Substitutions in a nanobody against bacterial ribosome-binding factor A

Target, ribosome-binding factor A: MADRDRKNLKFANILKYQITQIIQKELSDPRIGFITITNIKISSDRRRATVYVSILGDEKQKKESLKGLTSAAGFIRHTLSRKIETRFTPEIEFIEDINPATRVEEILREIEGSKEQ

Starting nanobody, numbered sequentially along the chain: DVQLVESGGGLVQPGGSLRLSCAASGRTISDYNMGWFRQAPGKEREFVVAINPRGRTLDAVSLEGRFTISRDNAKNTVYLQINSLRPEDTAVYYCASQDILSAVNFRNPGDIDYWGQGTLVTVSS

The two are predicted to dock like this:
């Protein structure tokens, strides 16, 4: 049980990397704007993957991006099956992550060189 | 690591135009969201415009489309075209990059991975 959970975490990380590459480098759908995968949850049998995405933009842009991702889910799954060595490639579902984590870059504020003149 | 070097700042007249460049090194920009922020005297650093690896752009609505970003992956460089310059555009302009694997909100300075040192744009009044 704990061993399966560790295997699913490693698989989710592989999926995050590969699906990100596919979205950013192999899709041309203009509906898909600024998106980032923030989390992937994989069913215990690895047959389904829920891909949480953060989407920048107004509500119309968010809806269009999600539509574009959903319509591309089959292509993404097919492309993924050629990139990973697994017995099954999970079905892909995209869900908006409405409260994604934020990183802080404090040191850059202190090194902006033009203010010391 | 990624190093970003801005150029093209200077003194311009109101109504004029200016093109800023940001040359990146260390890594190809094809793996990054790229963009520009600015900081006027006495104000917080604010988002201007961004471009993702697929070429989609996002700009600050308050800037009324006067700021246009483009990217040249072969030169590993991004550009900012600033048109119809106003005295309120006077600021230090910073190039910014954000890894696509961990990106959340390009408009938030805290989510930026790498910054340039900035280039000063002064619009005479």
């Amino acid at each position: 049980m704990a061993d399966r959970d560790r295997k699913n975490l490693k698989f989710a990380n592989i999926l995050k990397y590969q699906i990100t590459q596919i979205i950013q480098k192999e899709l041309s759908d203009p509906r898909i704007g600024f998106i980032t995968i923030t989390n992937i949850k994989i069913s215990s049998d690895r047959r389904r993957a829920t891909v949480y995405v953060s989407i920048l933009g107004d509500e119309k842009q968010k809806k269009e991006s999600l539509k574009g991702l959903t319509s591309a889910a089959g292509f993404i799954r097919h492309t993924l099956s050629r990139k990973i060595e697994t017995r099954f490639t999970p079905e892909i579902e995209f869900i908006e992550d409405i409260n994604p984590a934020t990183r802080v870059e404090e040191i850059l504020r202190e090194i902006e060189g033009s203010k010391e003149q | 690591d990624v190093q970003l070097v801005e150029s093209g700042g200077g003194l311009v007249q109101p109504g004029g135009s200016l093109r800023l460049s940001c040359a990146a090194s260390g890594r190809t920009i094809s793996d990054y969201n790229m963009g520009w922020f600015r900081q006027a005297p006495g104000k917080e650093r604010e988002f201007v415009v961004a471009i993702n690896p697929r070429g989609r752009t996002l700009d600050a609505v308050s800037l009324e489309g006067r700021f246009t970003i483009s990217r040249d992956n072969a030169k590993n460089t991004v550009y900012l075209q600033i048109n119809s310059l106003r005295p309120e555009d006077t600021a230090v302009y910073y190039c910014a990059s954000q890894d696509i694997l961990s990106a959340v909100n390009f408009r938030n300075p805290g989510d930026i991975d790498y910054w340039g040192q900035g280039t000063l744009v002064t619009v005479s009044s």

All structures and effects on binding are computed estimates, untested by experiment.

1. The first mutant carried p.Leu58Ala in CDR2, where leucine had packed against target Phe34 and Leu56. Predicted binding improved, making this the running best. Alanine touched only Leu56, which binder Arg107 now also reached, while binder Arg54 lost its hydrogen bond to the target's Ile23 backbone. The smaller side chain may have let CDR3 settle closer.

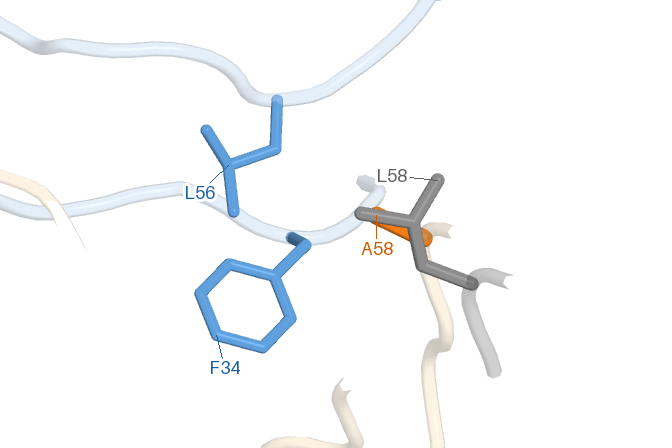
The p.Leu58Ala site beside target Phe34 and Leu56, with the old side chain gray, the new one orange and target residues blue. In every panel, a dashed line is a polar contact in that particular model; the description keeps to bonds found in a majority of the models.

2. In CDR3, p.Val104Leu/p.Arg107Lys replaced a valine that grazed the target around Thr38 and an arginine lying against target Leu56. The mutant was predicted to bind more tightly and became the running best. Leu104 packed against target Thr38 and Thr102, Lys107 kept the Leu56 contact, and binder Leu101 made a backbone hydrogen bond to target Lys16. Leucine may have fitted better than the β-branched valine, but neither substitution was tested alone.

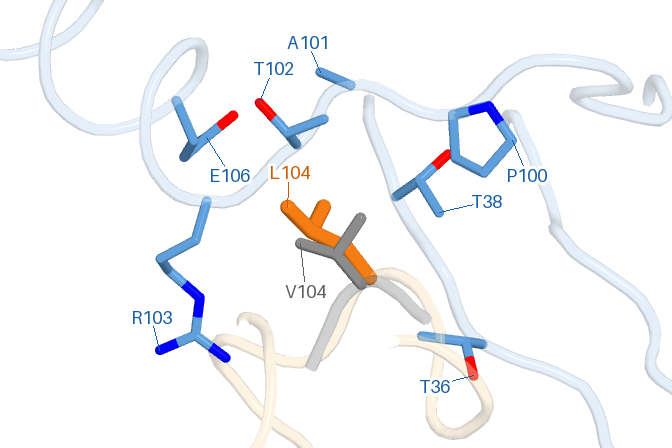
The p.Val104Leu site with target Thr36, Thr38, Thr102 and Arg103.

3. The CDR2 substitution p.Arg56Ser removed an arginine that rested on target Pro30 and Gly33 and hydrogen-bonded to the Ile32 backbone. The modeled mutant bound about as well as the running best and was not kept. Serine bonded to the Ile32 and Gly33 backbone, while binder Arg54 lost its Gly33 bond, so the gains and losses may have canceled.

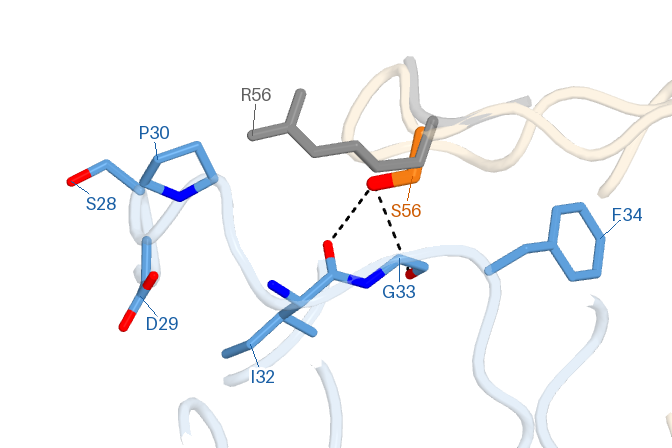
The p.Arg56Ser site with target Pro30, Ile32 and Gly33.

4. With p.Ala58Leu/p.Leu104Val, two starting residues returned, replacing an alanine by then touching target Phe34 and Leu56 and a leucine against Thr38 and Thr102. Computed binding was poorer, and both were dropped. Leu58 kept alanine's partners, but Val104 only brushed the surface. Binder Phe106 came away from target Phe34 and Lys107 from target Leu56, consistent with Leu58 crowding CDR3.

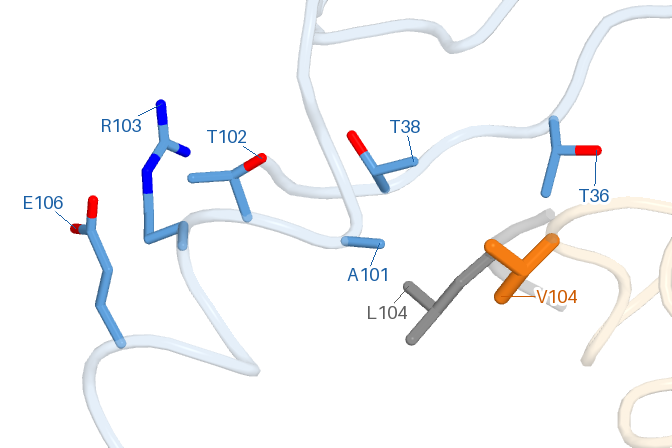
The p.Leu104Val site with target Thr36, Thr38 and Thr102.

5. In p.Leu104Val/p.Phe106Tyr, the same leucine was changed along with a CDR3 phenylalanine that lay against target Phe34. The interface was predicted to bind worse, so the running best stood. Tyr106 still met Phe34, but Val104 held only Thr102, and the binder lost its Pro53 contact with target Gln24 and its Leu101 bond to target Lys16. Either valine's shape or the added hydroxyl could have been responsible.

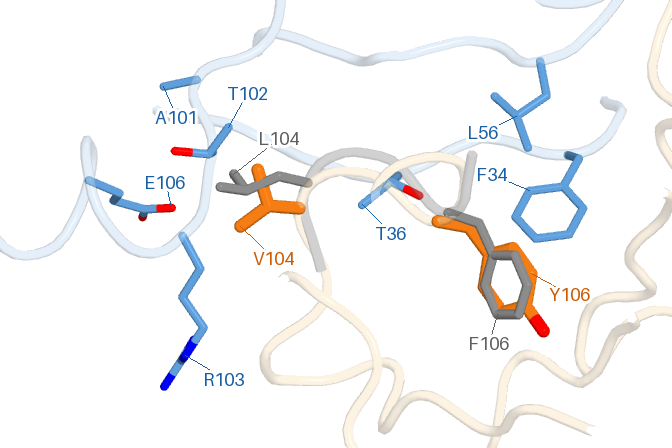
The p.Leu104Val/p.Phe106Tyr sites with target Phe34, Thr36, Leu56 and Thr102.

6. The substitution p.Ser102Ile replaced a CDR3 serine that hardly reached target Arg103. Predicted binding was essentially unchanged, and serine stayed. Isoleucine was equally peripheral, suggesting that it found little to bury. Binder Asp31 lost its salt bridge to target Lys25, and Arg54 its bond to target Gly33, at no evident net cost.

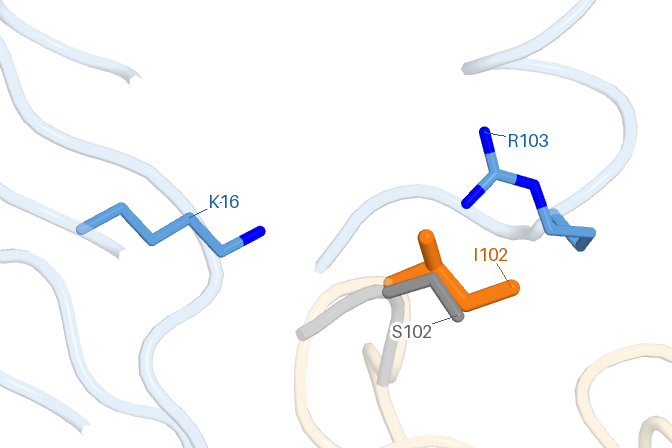
The p.Ser102Ile site with target Lys16 and Arg103.

7. Next came p.Gln98Glu, at a CDR3 glutamine with no persistent target contact. The mutant was predicted to bind far more loosely and was discarded. Glutamate made no lasting contact either, so the interface contacts did not explain the result. The new charge might have disturbed the loop's conformation.

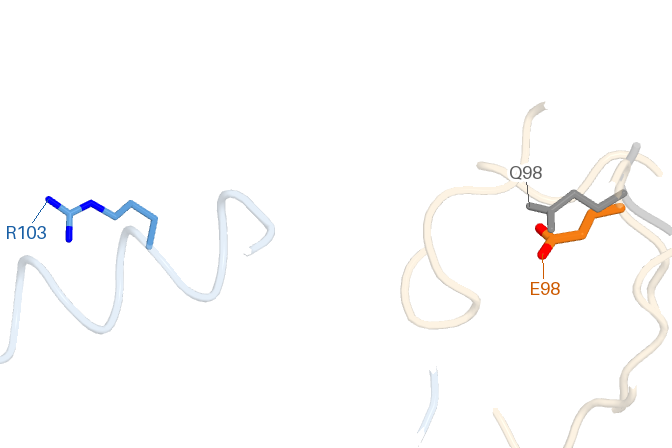
The p.Gln98Glu site with target Arg103.

8. The substitution p.Leu104Ala trimmed the leucine lying against target Thr38 and Thr102. In the models this was an equally good binder, and the running best was retained. Alanine only skimmed the target, but binder Arg54, Ile100 and Asn105 gained contacts with target Ile23, Gln24 and Leu56, respectively. These may have compensated, and leucine's bulk appeared dispensable.

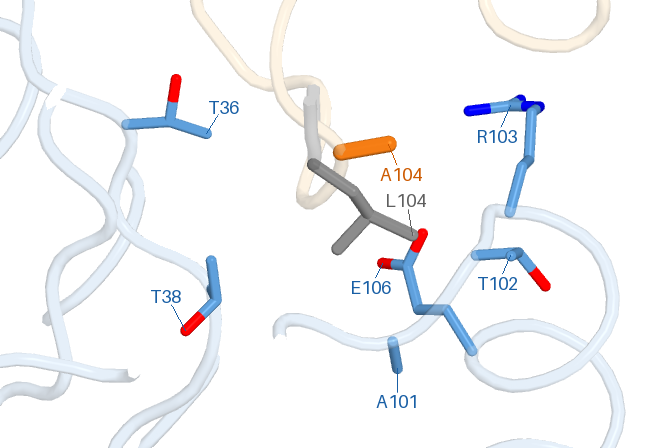
The p.Leu104Ala site with target Thr36, Thr38, Thr102 and Arg103.

9. In p.Asp113Glu, a CDR3 aspartate salt-bridged to target Arg103 was lengthened by a methylene. The prediction was poorer binding, and aspartate was kept. Glutamate held no stable target contact despite having the same charge, so the bridge probably depended on precise placement of the carboxylate.

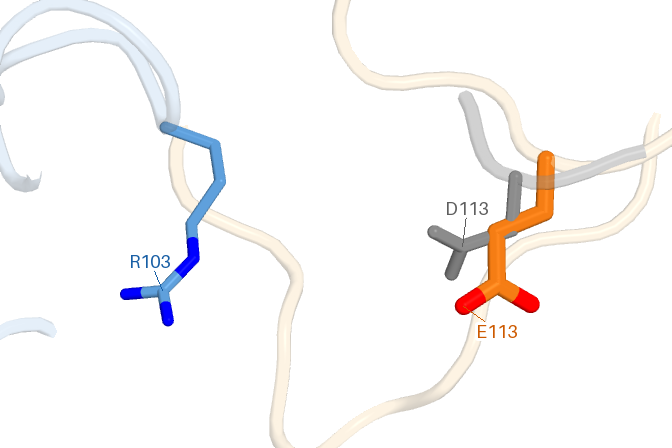
The p.Asp113Glu site with target Arg103.

10. The mutant p.Asn33Val/p.Arg56Ile/p.Ser102Gln changed a CDR1 asparagine against target Phe34, the arginine on the target's Pro30–Gly33 loop, and the serine near target Arg103. It bound far worse in the models and was set aside. Val33 and Ile56 both touched Phe34 and Gln102 stayed peripheral, but position 56 lost its Ile32 hydrogen bond. Binder Phe106 left Phe34, and Leu104 left target Thr38. The branched side chains may have displaced CDR3, though no substitution was isolated.

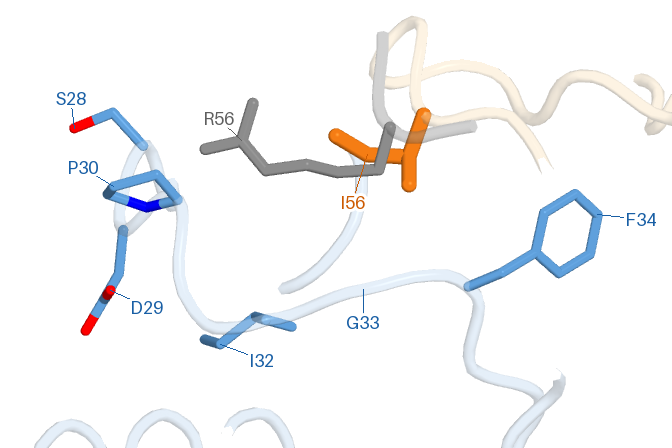
The p.Arg56Ile site with target Pro30, Ile32, Gly33 and Phe34.

11. In p.Tyr32Phe/p.Leu101Thr/p.Ser102Lys, the CDR1 tyrosine had no steady partner, the leucine packed against target Tyr17 and Thr20 with a backbone bond to Lys16, and the serine grazed target Arg103. Predicted binding improved, and this became the running best. Phe32 stayed out of contact, Thr101 retained Lys16 and Tyr17, and Lys102 made a backbone hydrogen bond to Arg103. Binder Arg54 and Ile100 also gained contacts with target Gln24. Better seating of CDR3 was plausible, but the credit could not be divided.

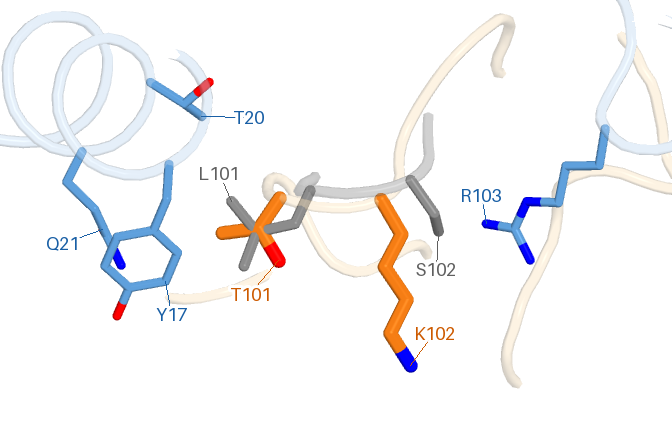
The p.Leu101Thr/p.Ser102Lys sites with target Tyr17, Thr20 and Arg103.

12. With p.Arg54Gln/p.Arg56Trp/p.Lys107Pro, the binder exchanged Arg54, hydrogen-bonded to target Gln24 and the Ile23, Ile32 and Gly33 backbone, along with Arg56 on target Pro30 and Gly33 and Lys107 on target Leu56. The mutant was expected to bind far more loosely and was not kept. It could not be placed reliably on the target, so new contacts could not be read. Losing Arg54's hydrogen bonds was a likely cause, though tryptophan's bulk or proline's rigidity could have contributed.

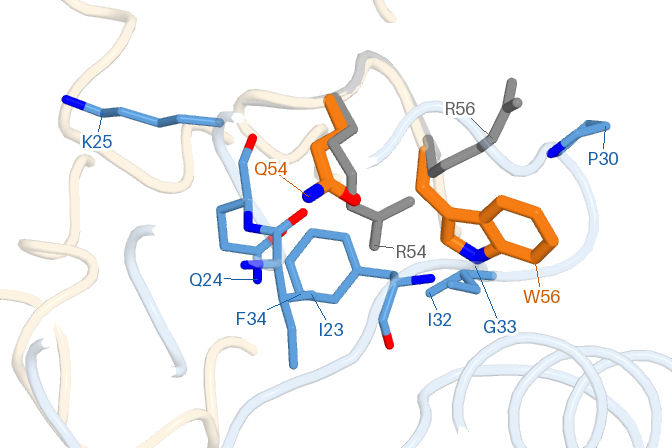
The p.Arg54Gln/p.Arg56Trp sites, overlaid on the earlier design's pose, with target Ile23, Gln24, Pro30, Ile32 and Gly33.

13. The substitution p.Phe106Ile removed the CDR3 ring that lay against target Phe34. This was predicted to be a much weaker binder, and phenylalanine stayed. Isoleucine still touched Phe34, but binder Lys102 lost its bond to target Arg103, and Leu104 lost Thr38 and Arg103. The ring's shape probably helped position the loop in a way hydrophobicity alone could not.

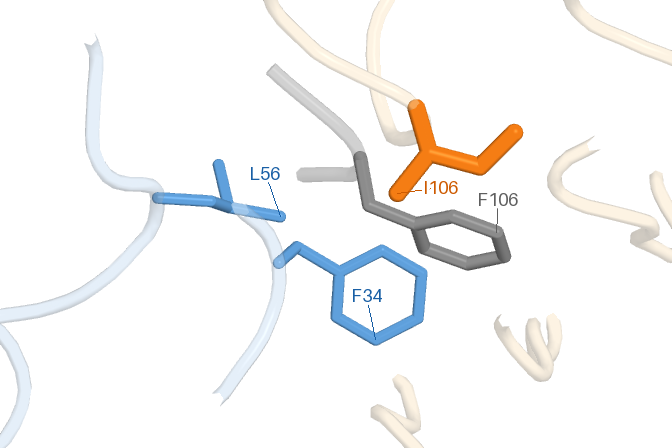
The p.Phe106Ile site with target Phe34 and Leu56.

14. In p.Ala58Ser/p.Asp111Phe, the alanine had touched target Phe34 and Leu56, and the CDR3 aspartate had held target Arg103 through a salt bridge and a backbone hydrogen bond. Modeled binding was poorer, leaving the running best in place. Ser58 kept only Leu56, Phe111 found no steady partner, and binder Lys102 and Asp113 also let go of Arg103. Removing the carboxylate probably unraveled this network, although the polar serine may have added to the loss.

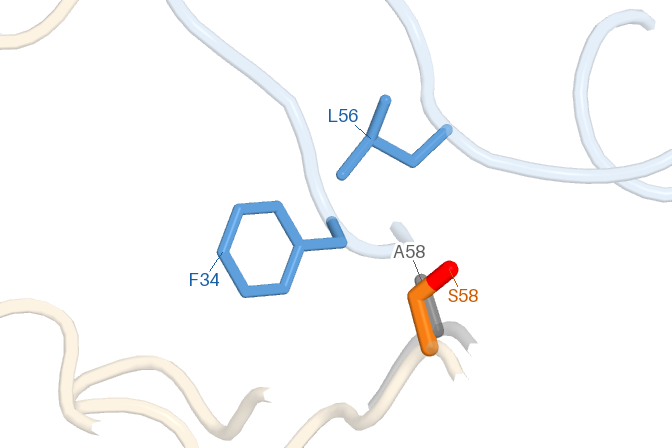
The p.Ala58Ser site with target Phe34 and Leu56.

15. The mutant p.Arg54Tyr/p.Gly110Leu replaced the arginine bonded to target Ile23, Gln24, Ile32 and Gly33, and a CDR3 glycine just touching target Arg103. It was predicted to bind far worse and was dropped. No dependable binding pose emerged. Tyrosine presumably could not reproduce the guanidinium's hydrogen bonds, and leucine may also have strained the loop.

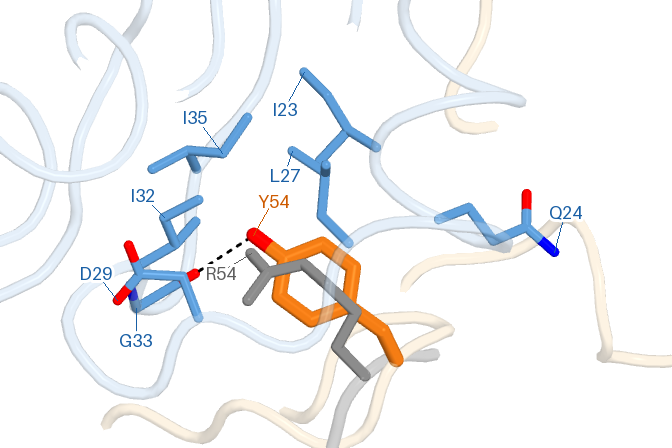
The p.Arg54Tyr site with target Ile23, Gln24, Ile32 and Gly33.

The best design overall was mutant 11, carrying p.Tyr32Phe/p.Leu58Ala/p.Leu101Thr/p.Ser102Lys/p.Val104Leu/p.Arg107Lys. Its interface was confidently modeled, and its predicted binding far exceeded that of the starting nanobody.

Final sequence: DVQLVESGGGLVQPGGSLRLSCAASGRTISDFNMGWFRQAPGKEREFVVAINPRGRTADAVSLEGRFTISRDNAKNTVYLQINSLRPEDTAVYYCASQDITKALNFKNPGDIDYWGQGTLVTVSS

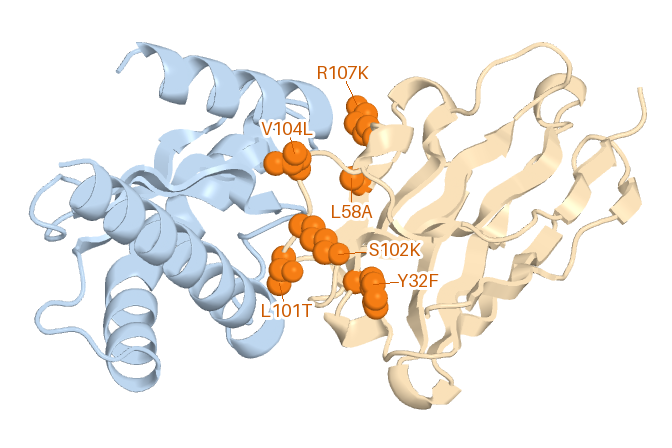
The final complex, with the target pale blue, the binder pale orange and side chains that differ from the start as orange spheres.

Against this target, the predictions favored covering Phe34 and Leu56 with a small binder residue at 58 and phenylalanine at 106, alongside Asn33 and Lys107. They favored binder Arg54 as a hydrogen-bond donor to the target's Ile23, Ile32 and Gly33 backbone, and aspartates at binder 111 and 113 to hold target Arg103. Binder Ile100 and Thr101 covered the target helix from Lys16 to Gln24. There was latitude at binder 56 (arginine or serine), 102 (serine or isoleucine, with lysine in the best design) and 104 (leucine or alanine).

The predictions argued against leucine at binder 58, isoleucine at 106 and glutamate at 98 or 113. Replacing Arg54 or Asp111, or restoring Val104, also looked unfavorable, though these were seen only alongside other substitutions.